# Nanobody variants against a crocus lectin

The target is the bulb-type lectin domain of mannose-specific lectin 3 from Crocus vernus.

Target sequence: RNVLFSSQVMYDNAQLATRDYSLVMRDDCNLVLTKGSKTNIVWESGTSGRGQHCFMRLGHSGELDITDDRLNTVFVSNTVGQEGDYVLILQINGQAVVYGPAVWST

Starting nanobody, numbered sequentially along the chain: EVQLVESGGGLVQPGGSLTLSCAASGSVSPGFPAAWYRQAPGKKRELVAGIIGDDRTNYMDSVKGRFTISRDNAKNSVYLQMNSLRAEDTAVYYCAAVFWYDPRRKYWGQGTLVTVSS

All structures and outcomes here are computed predictions, untested by experiment.

## CDR3 position 98 and CDR2 position 58

Under V98->L, the predicted affinity of this binder stays about level. Valine touches the target's R57, and the longer leucine also reaches T67 and L71. That reach brings no clear benefit alone, so the starting nanobody remains the parent, the best design so far.

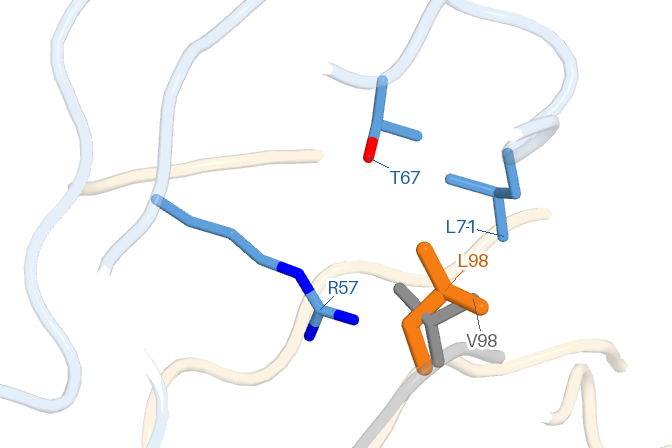
V98->L, with the old side chain in gray, the new one in orange, and target R57, T67 and L71 in blue. These views use one predicted model apiece and draw its polar contacts as dashes; a bond that most other predictions lack is treated as absent in the text.

Per the model, N58->Y + V98->L appears to boost binding. Asparagine only grazes the target's H53 and D69, whereas tyrosine rests against both. Leucine repeats the contacts it makes alone, so the broad aromatic ring probably supplies the gain, though it may need the leucine. This design becomes the parent.

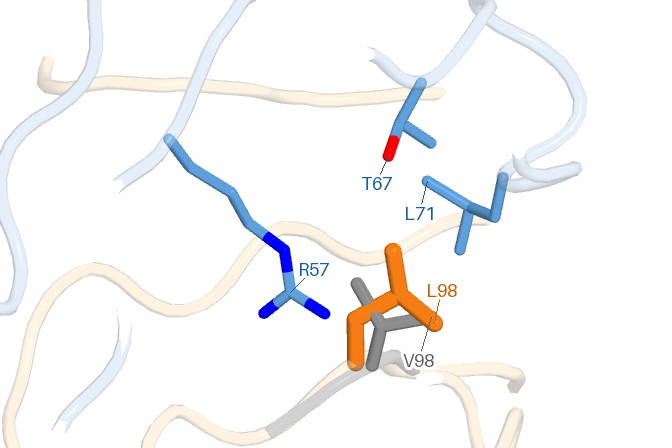
The V98->L replacement from this pair, beside target R57, T67 and L71.

## The middle of CDR3

The Y101->D variant shows essentially unchanged predicted binding. Tyrosine lies against the target's H60 and E83, while aspartate keeps only E83, bringing two negative charges together. Even this is tolerated, suggesting that the side chain matters little. The parent stays.

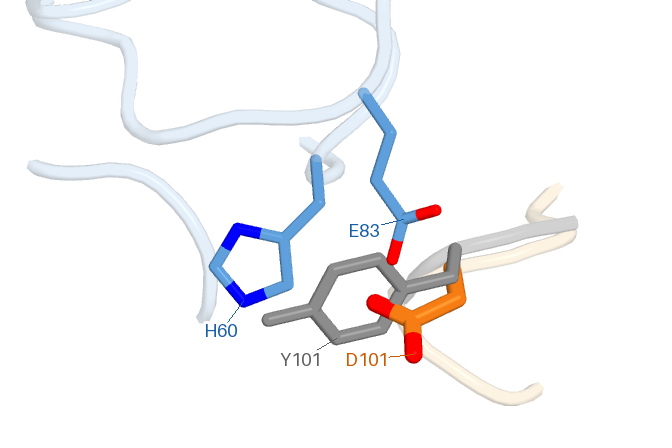
Y101->D near target H60 and E83.

Under W100->D, modelled affinity moves downward. Tryptophan covers the target's S7, V9, R57 and H60, and pairs its backbone with that of H60. Aspartate hydrogen bonds to S7 and H60 and forms a salt bridge with R57, but loses V9 and the backbone pairing. Polar bonds seem a poor substitute for the large ring, and W100 is kept.

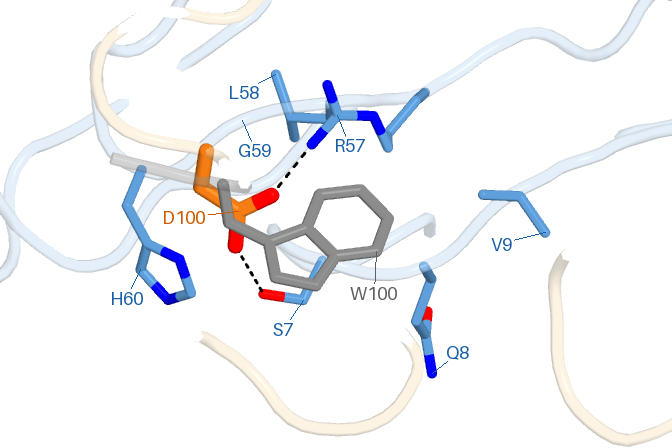
W100->D among target residues including S7, V9, R57 and H60.

In the prediction, W100->S appears to compromise binding. Serine preserves the backbone bond to the target's H60 and touches G59, but gives up S7, V9 and R57. Both replacements at this position therefore point to the value of tryptophan's wide surface, which the parent retains.

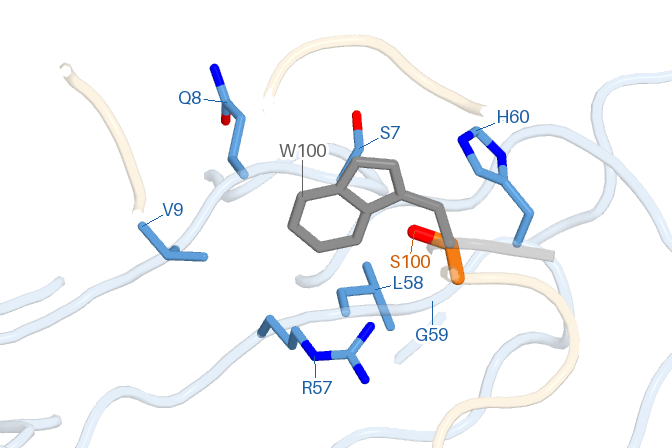
W100->S with target S7, V9, R57, G59 and H60.

## Across CDR2 and CDR3

The I52->F + K106->Q variant shows greatly reduced predicted binding. In the parent, I52 sits against the target's Y11 and F55, while binder K106 touches target L71 and hydrogen bonds to N72 and the R70 backbone. The variant cannot be placed reliably on the target, so crowding by phenylalanine and loss of the lysine's bonds are only possibilities. Neither replacement is kept.

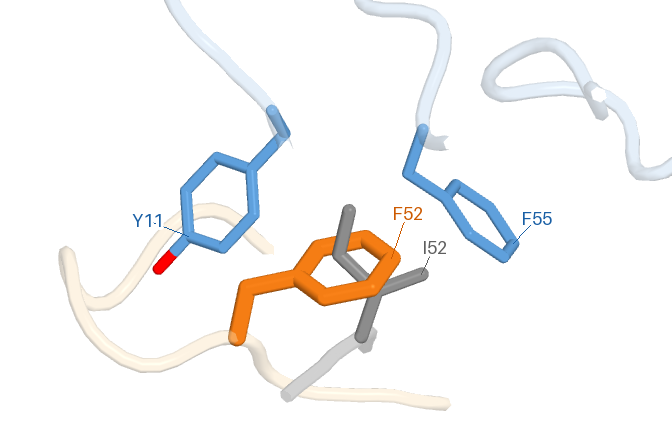
The I52->F replacement from this pair, beside target Y11 and F55.

Under R104->Y, expected affinity hardly moves. Arginine forms a salt bridge with the target's E63, touches V76 and hydrogen bonds to N78. Tyrosine still meets V76 and hydrogen bonds to E63 and the N78 backbone, so a positive charge seems optional. The parent keeps arginine.

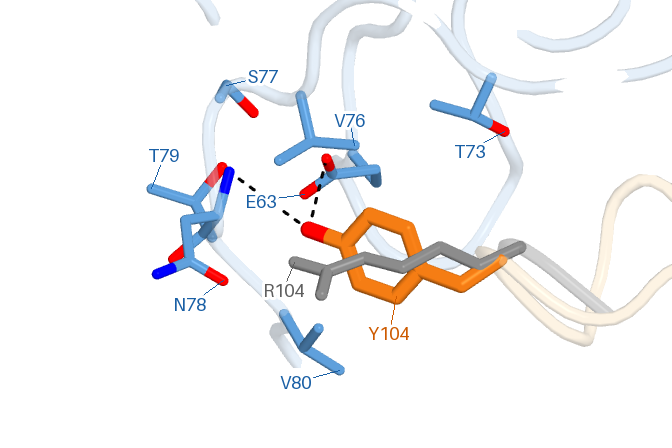
R104->Y with target residues including E63, V76 and N78.

## CDR3 positions 98 to 101

Per the calculation, Y101->R appears to be neutral. Arginine gives up the target's H60 and gains a salt bridge with E83. Neither charge at this position changes the outcome, perhaps because water competes for these groups. Tyrosine stays.

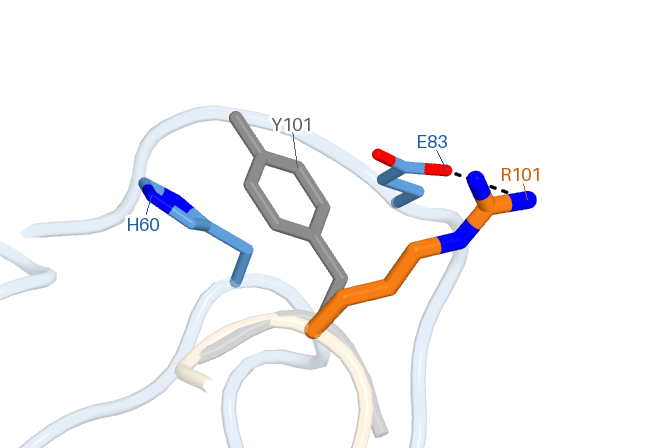
Y101->R near target H60 and E83.

The L98->F variant shows sharply reduced binding in the model and is dropped. Leucine fits against the target's R57, T67 and L71, but with phenylalanine no dependable bound arrangement emerges. A rigid ring may be too bulky for a space that accepts valine and leucine.

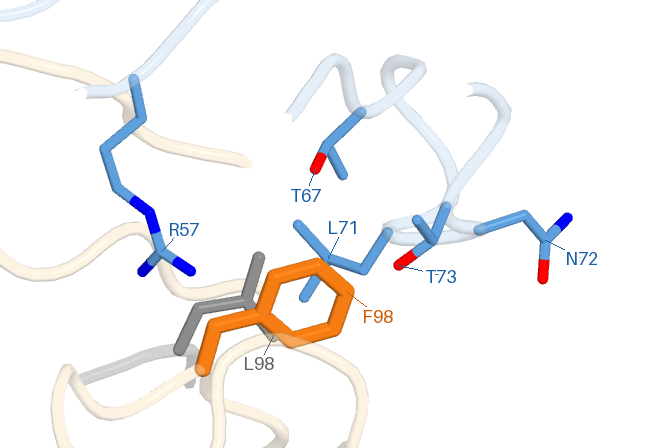
L98->F beside target R57, T67, L71, N72 and T73.

Under F99->Y, computed affinity falls. Both residues make the same backbone hydrogen bond to the target's R57, so their own contacts do not explain it. The binder's neighbouring W100, however, loses target S7, V9 and R57, suggesting that the added hydroxyl disturbs the loop. F99 stays.

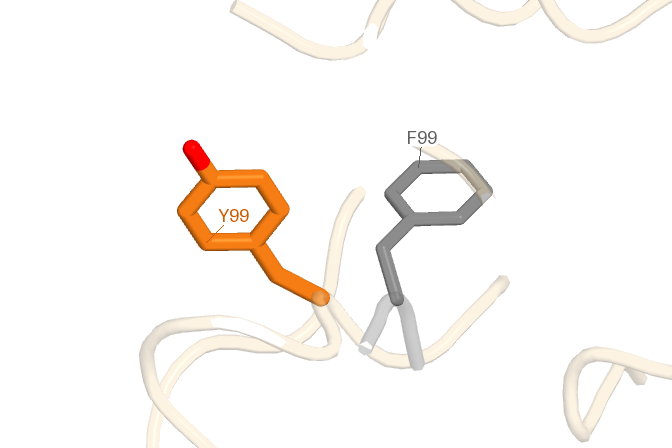
F99->Y, with no target residue near enough to be drawn.

According to the model, Y101->H appears to make little difference. The smaller ring only brushes the target's H60, S61 and E83, where tyrosine rests on H60 and E83. Those contacts again look dispensable, and the parent is unchanged.

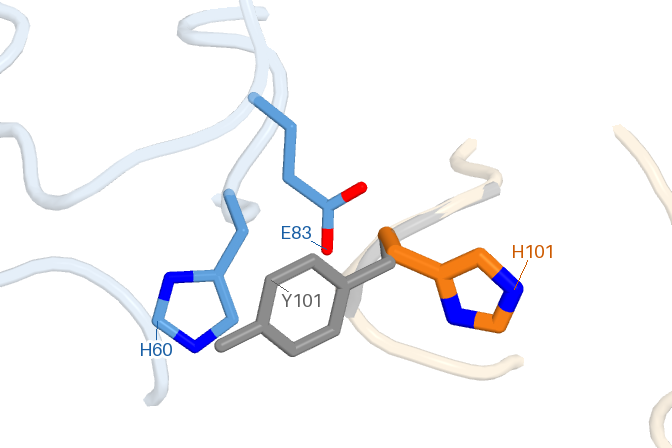
Y101->H near target H60 and E83.

The L98->I variant shows about the same predicted binding as the parent. Isoleucine holds on to the target's R57 and T67 and trades L71 for F55. Either branching pattern seems to fit, and leucine is retained.

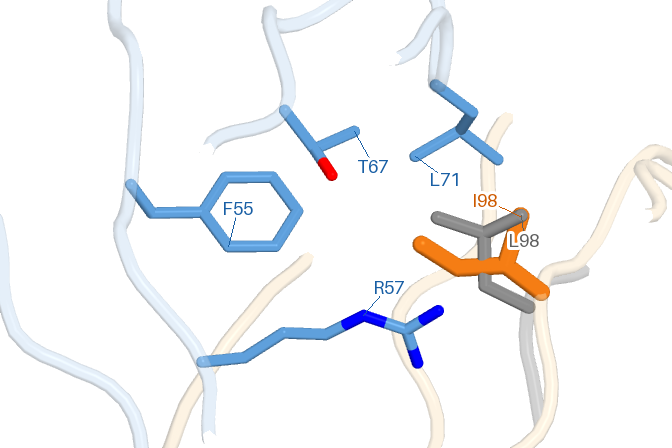
L98->I among target F55, R57, T67 and L71.

## CDR2 position 52 and CDR3 position 102

Under I52->V, predicted affinity edges upward. Isoleucine touches the target's Y11 and F55, while valine, one carbon smaller, touches only F55 in this structure. A lost contact does not explain a gain, though a compact hydrophobic residue may sit more easily beside these rings. Valine is carried forward.

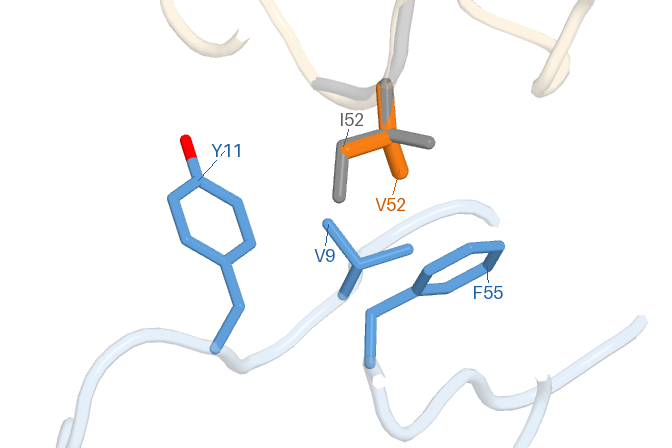
I52->V beside target V9, Y11 and F55.

Per the prediction, D102->S appears to boost binding slightly. Aspartate has no consistent partner, and serine merely skims the target's S61 and V80. Nearby, binder R104 gains contact with target D65 and loses its bond to N78. Removing a negative charge from a loop facing the target's acidic E63 and E83 may help. This design becomes the parent.

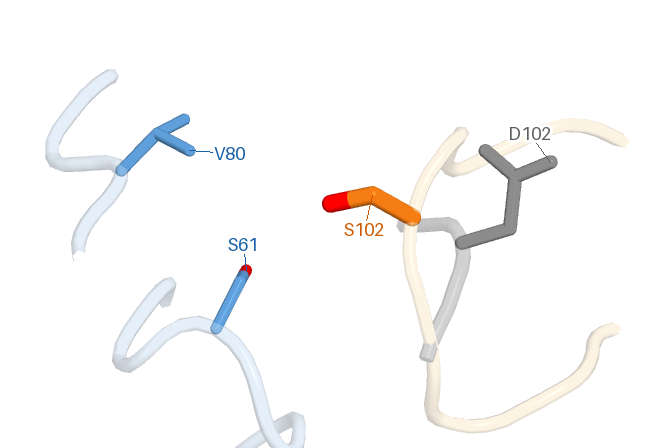
D102->S near target S61 and V80.

## CDR1 and the CDR3 backbone

The S29->H + A97->M variant shows much weaker modelled binding. Histidine leans on the target's H60 in place of serine's hydrogen bond, and methionine, like alanine, scarcely reaches target L71. Elsewhere, binder A35, L47 and V52 lose target L71, R70 and Y11, respectively. The added bulk may shift the nanobody, but neither replacement can be singled out. Both are dropped.

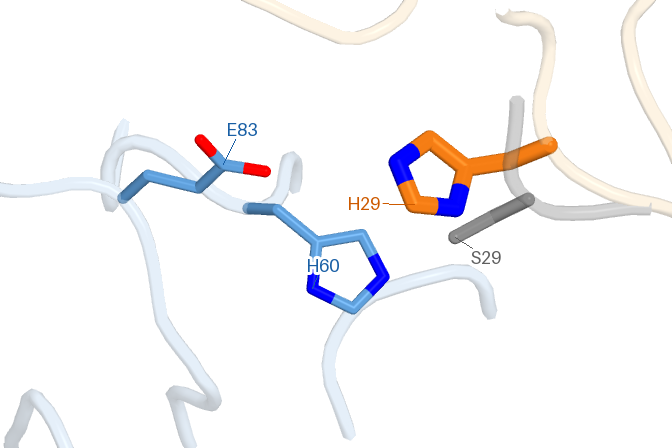
The S29->H replacement from this pair, near target H60 and E83.

Under L98->P + Y101->R, expected affinity drops steeply. Leucine rests on the target's R57 and T67, whereas proline only grazes R57 and L71. Arginine gains a salt bridge to target E83 and backbone bonds to H60 and S61, but binder W100 loses target S7 and V9. Since Y101->R alone is neutral in an earlier parent, proline is the likelier cause, perhaps by bending the loop. The parent stays.

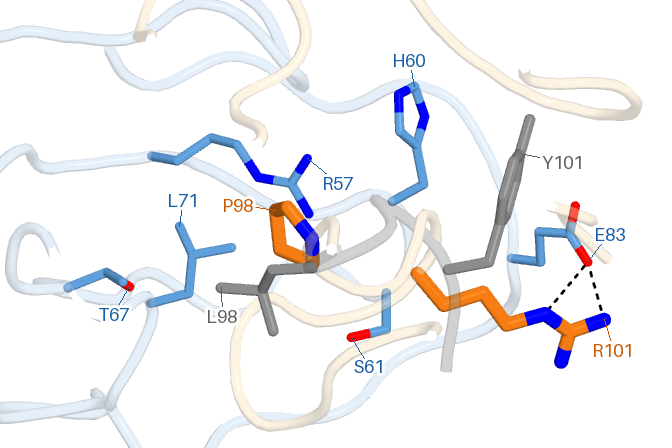
L98->P + Y101->R with target R57, H60, S61, T67, L71 and E83.

In the model, P103->S appears to compromise binding slightly. Proline has no persistent target contact in the parent, and serine adds a backbone bond to target R57. However, binder S29 loses its bond to target H60, and binder R56 and L98 lose target H53 and T67, respectively. Proline's stiffness may help organize the loop, and it is kept.

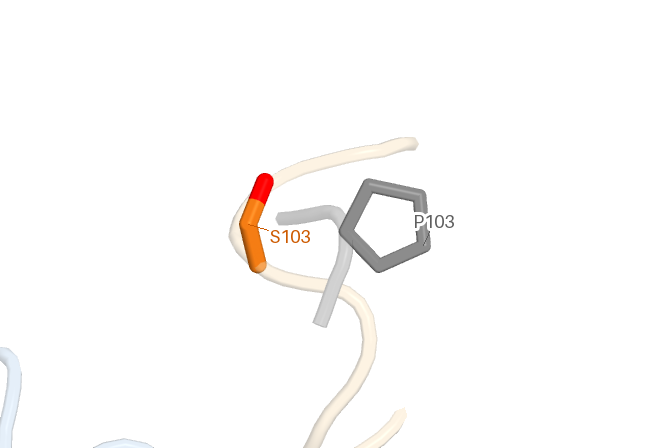
P103->S, with no target residue within drawing range.

## The whole interface

The best design carries I52->V + N58->Y + V98->L + D102->S. Its modelled interface is confident, and it is predicted to bind far better than the starting nanobody.

Final sequence: EVQLVESGGGLVQPGGSLTLSCAASGSVSPGFPAAWYRQAPGKKRELVAGIVGDDRTYYMDSVKGRFTISRDNAKNSVYLQMNSLRAEDTAVYYCAALFWYSPRRKYWGQGTLVTVSS

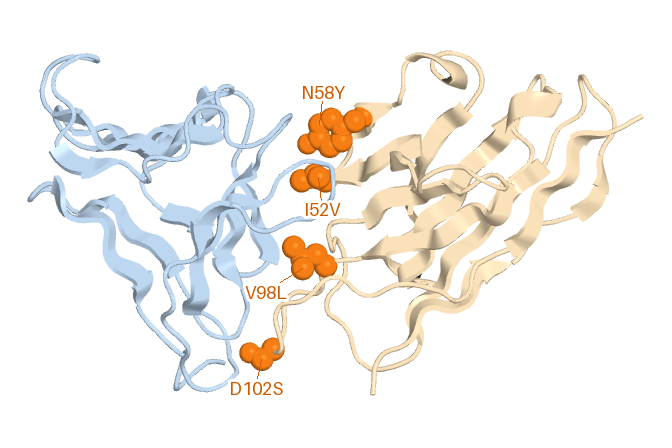
The final complex, with the target in pale blue, the binder in pale orange and side chains that differ from the start as orange spheres.

In the binder's CDR3, the predictions favor tryptophan at 100, spread over the target's S7, V9, R57 and H60. They also favor a branched aliphatic residue at 98, with F99 and P103 probably supporting the loop. Serine is slightly preferred to aspartate at 102, position 104 accepts arginine or tyrosine beside target E63, and position 101 tolerates a ring or either charge.

In CDR2, they favor tyrosine at 58 against the target's H53 and D69, at least alongside binder L98, and a small hydrophobic residue at 52 against target F55. The best design also retains polar links from binder S29 to target H60, binder R56 to target D12, and binder Y37 and K106 to the target's R70 backbone, although no variant isolates their value.

The predictions argue against small polar residues at binder position 100, phenylalanine or probably proline at 98, and tyrosine at 99. They also strongly disfavor the pairs I52->F + K106->Q and S29->H + A97->M.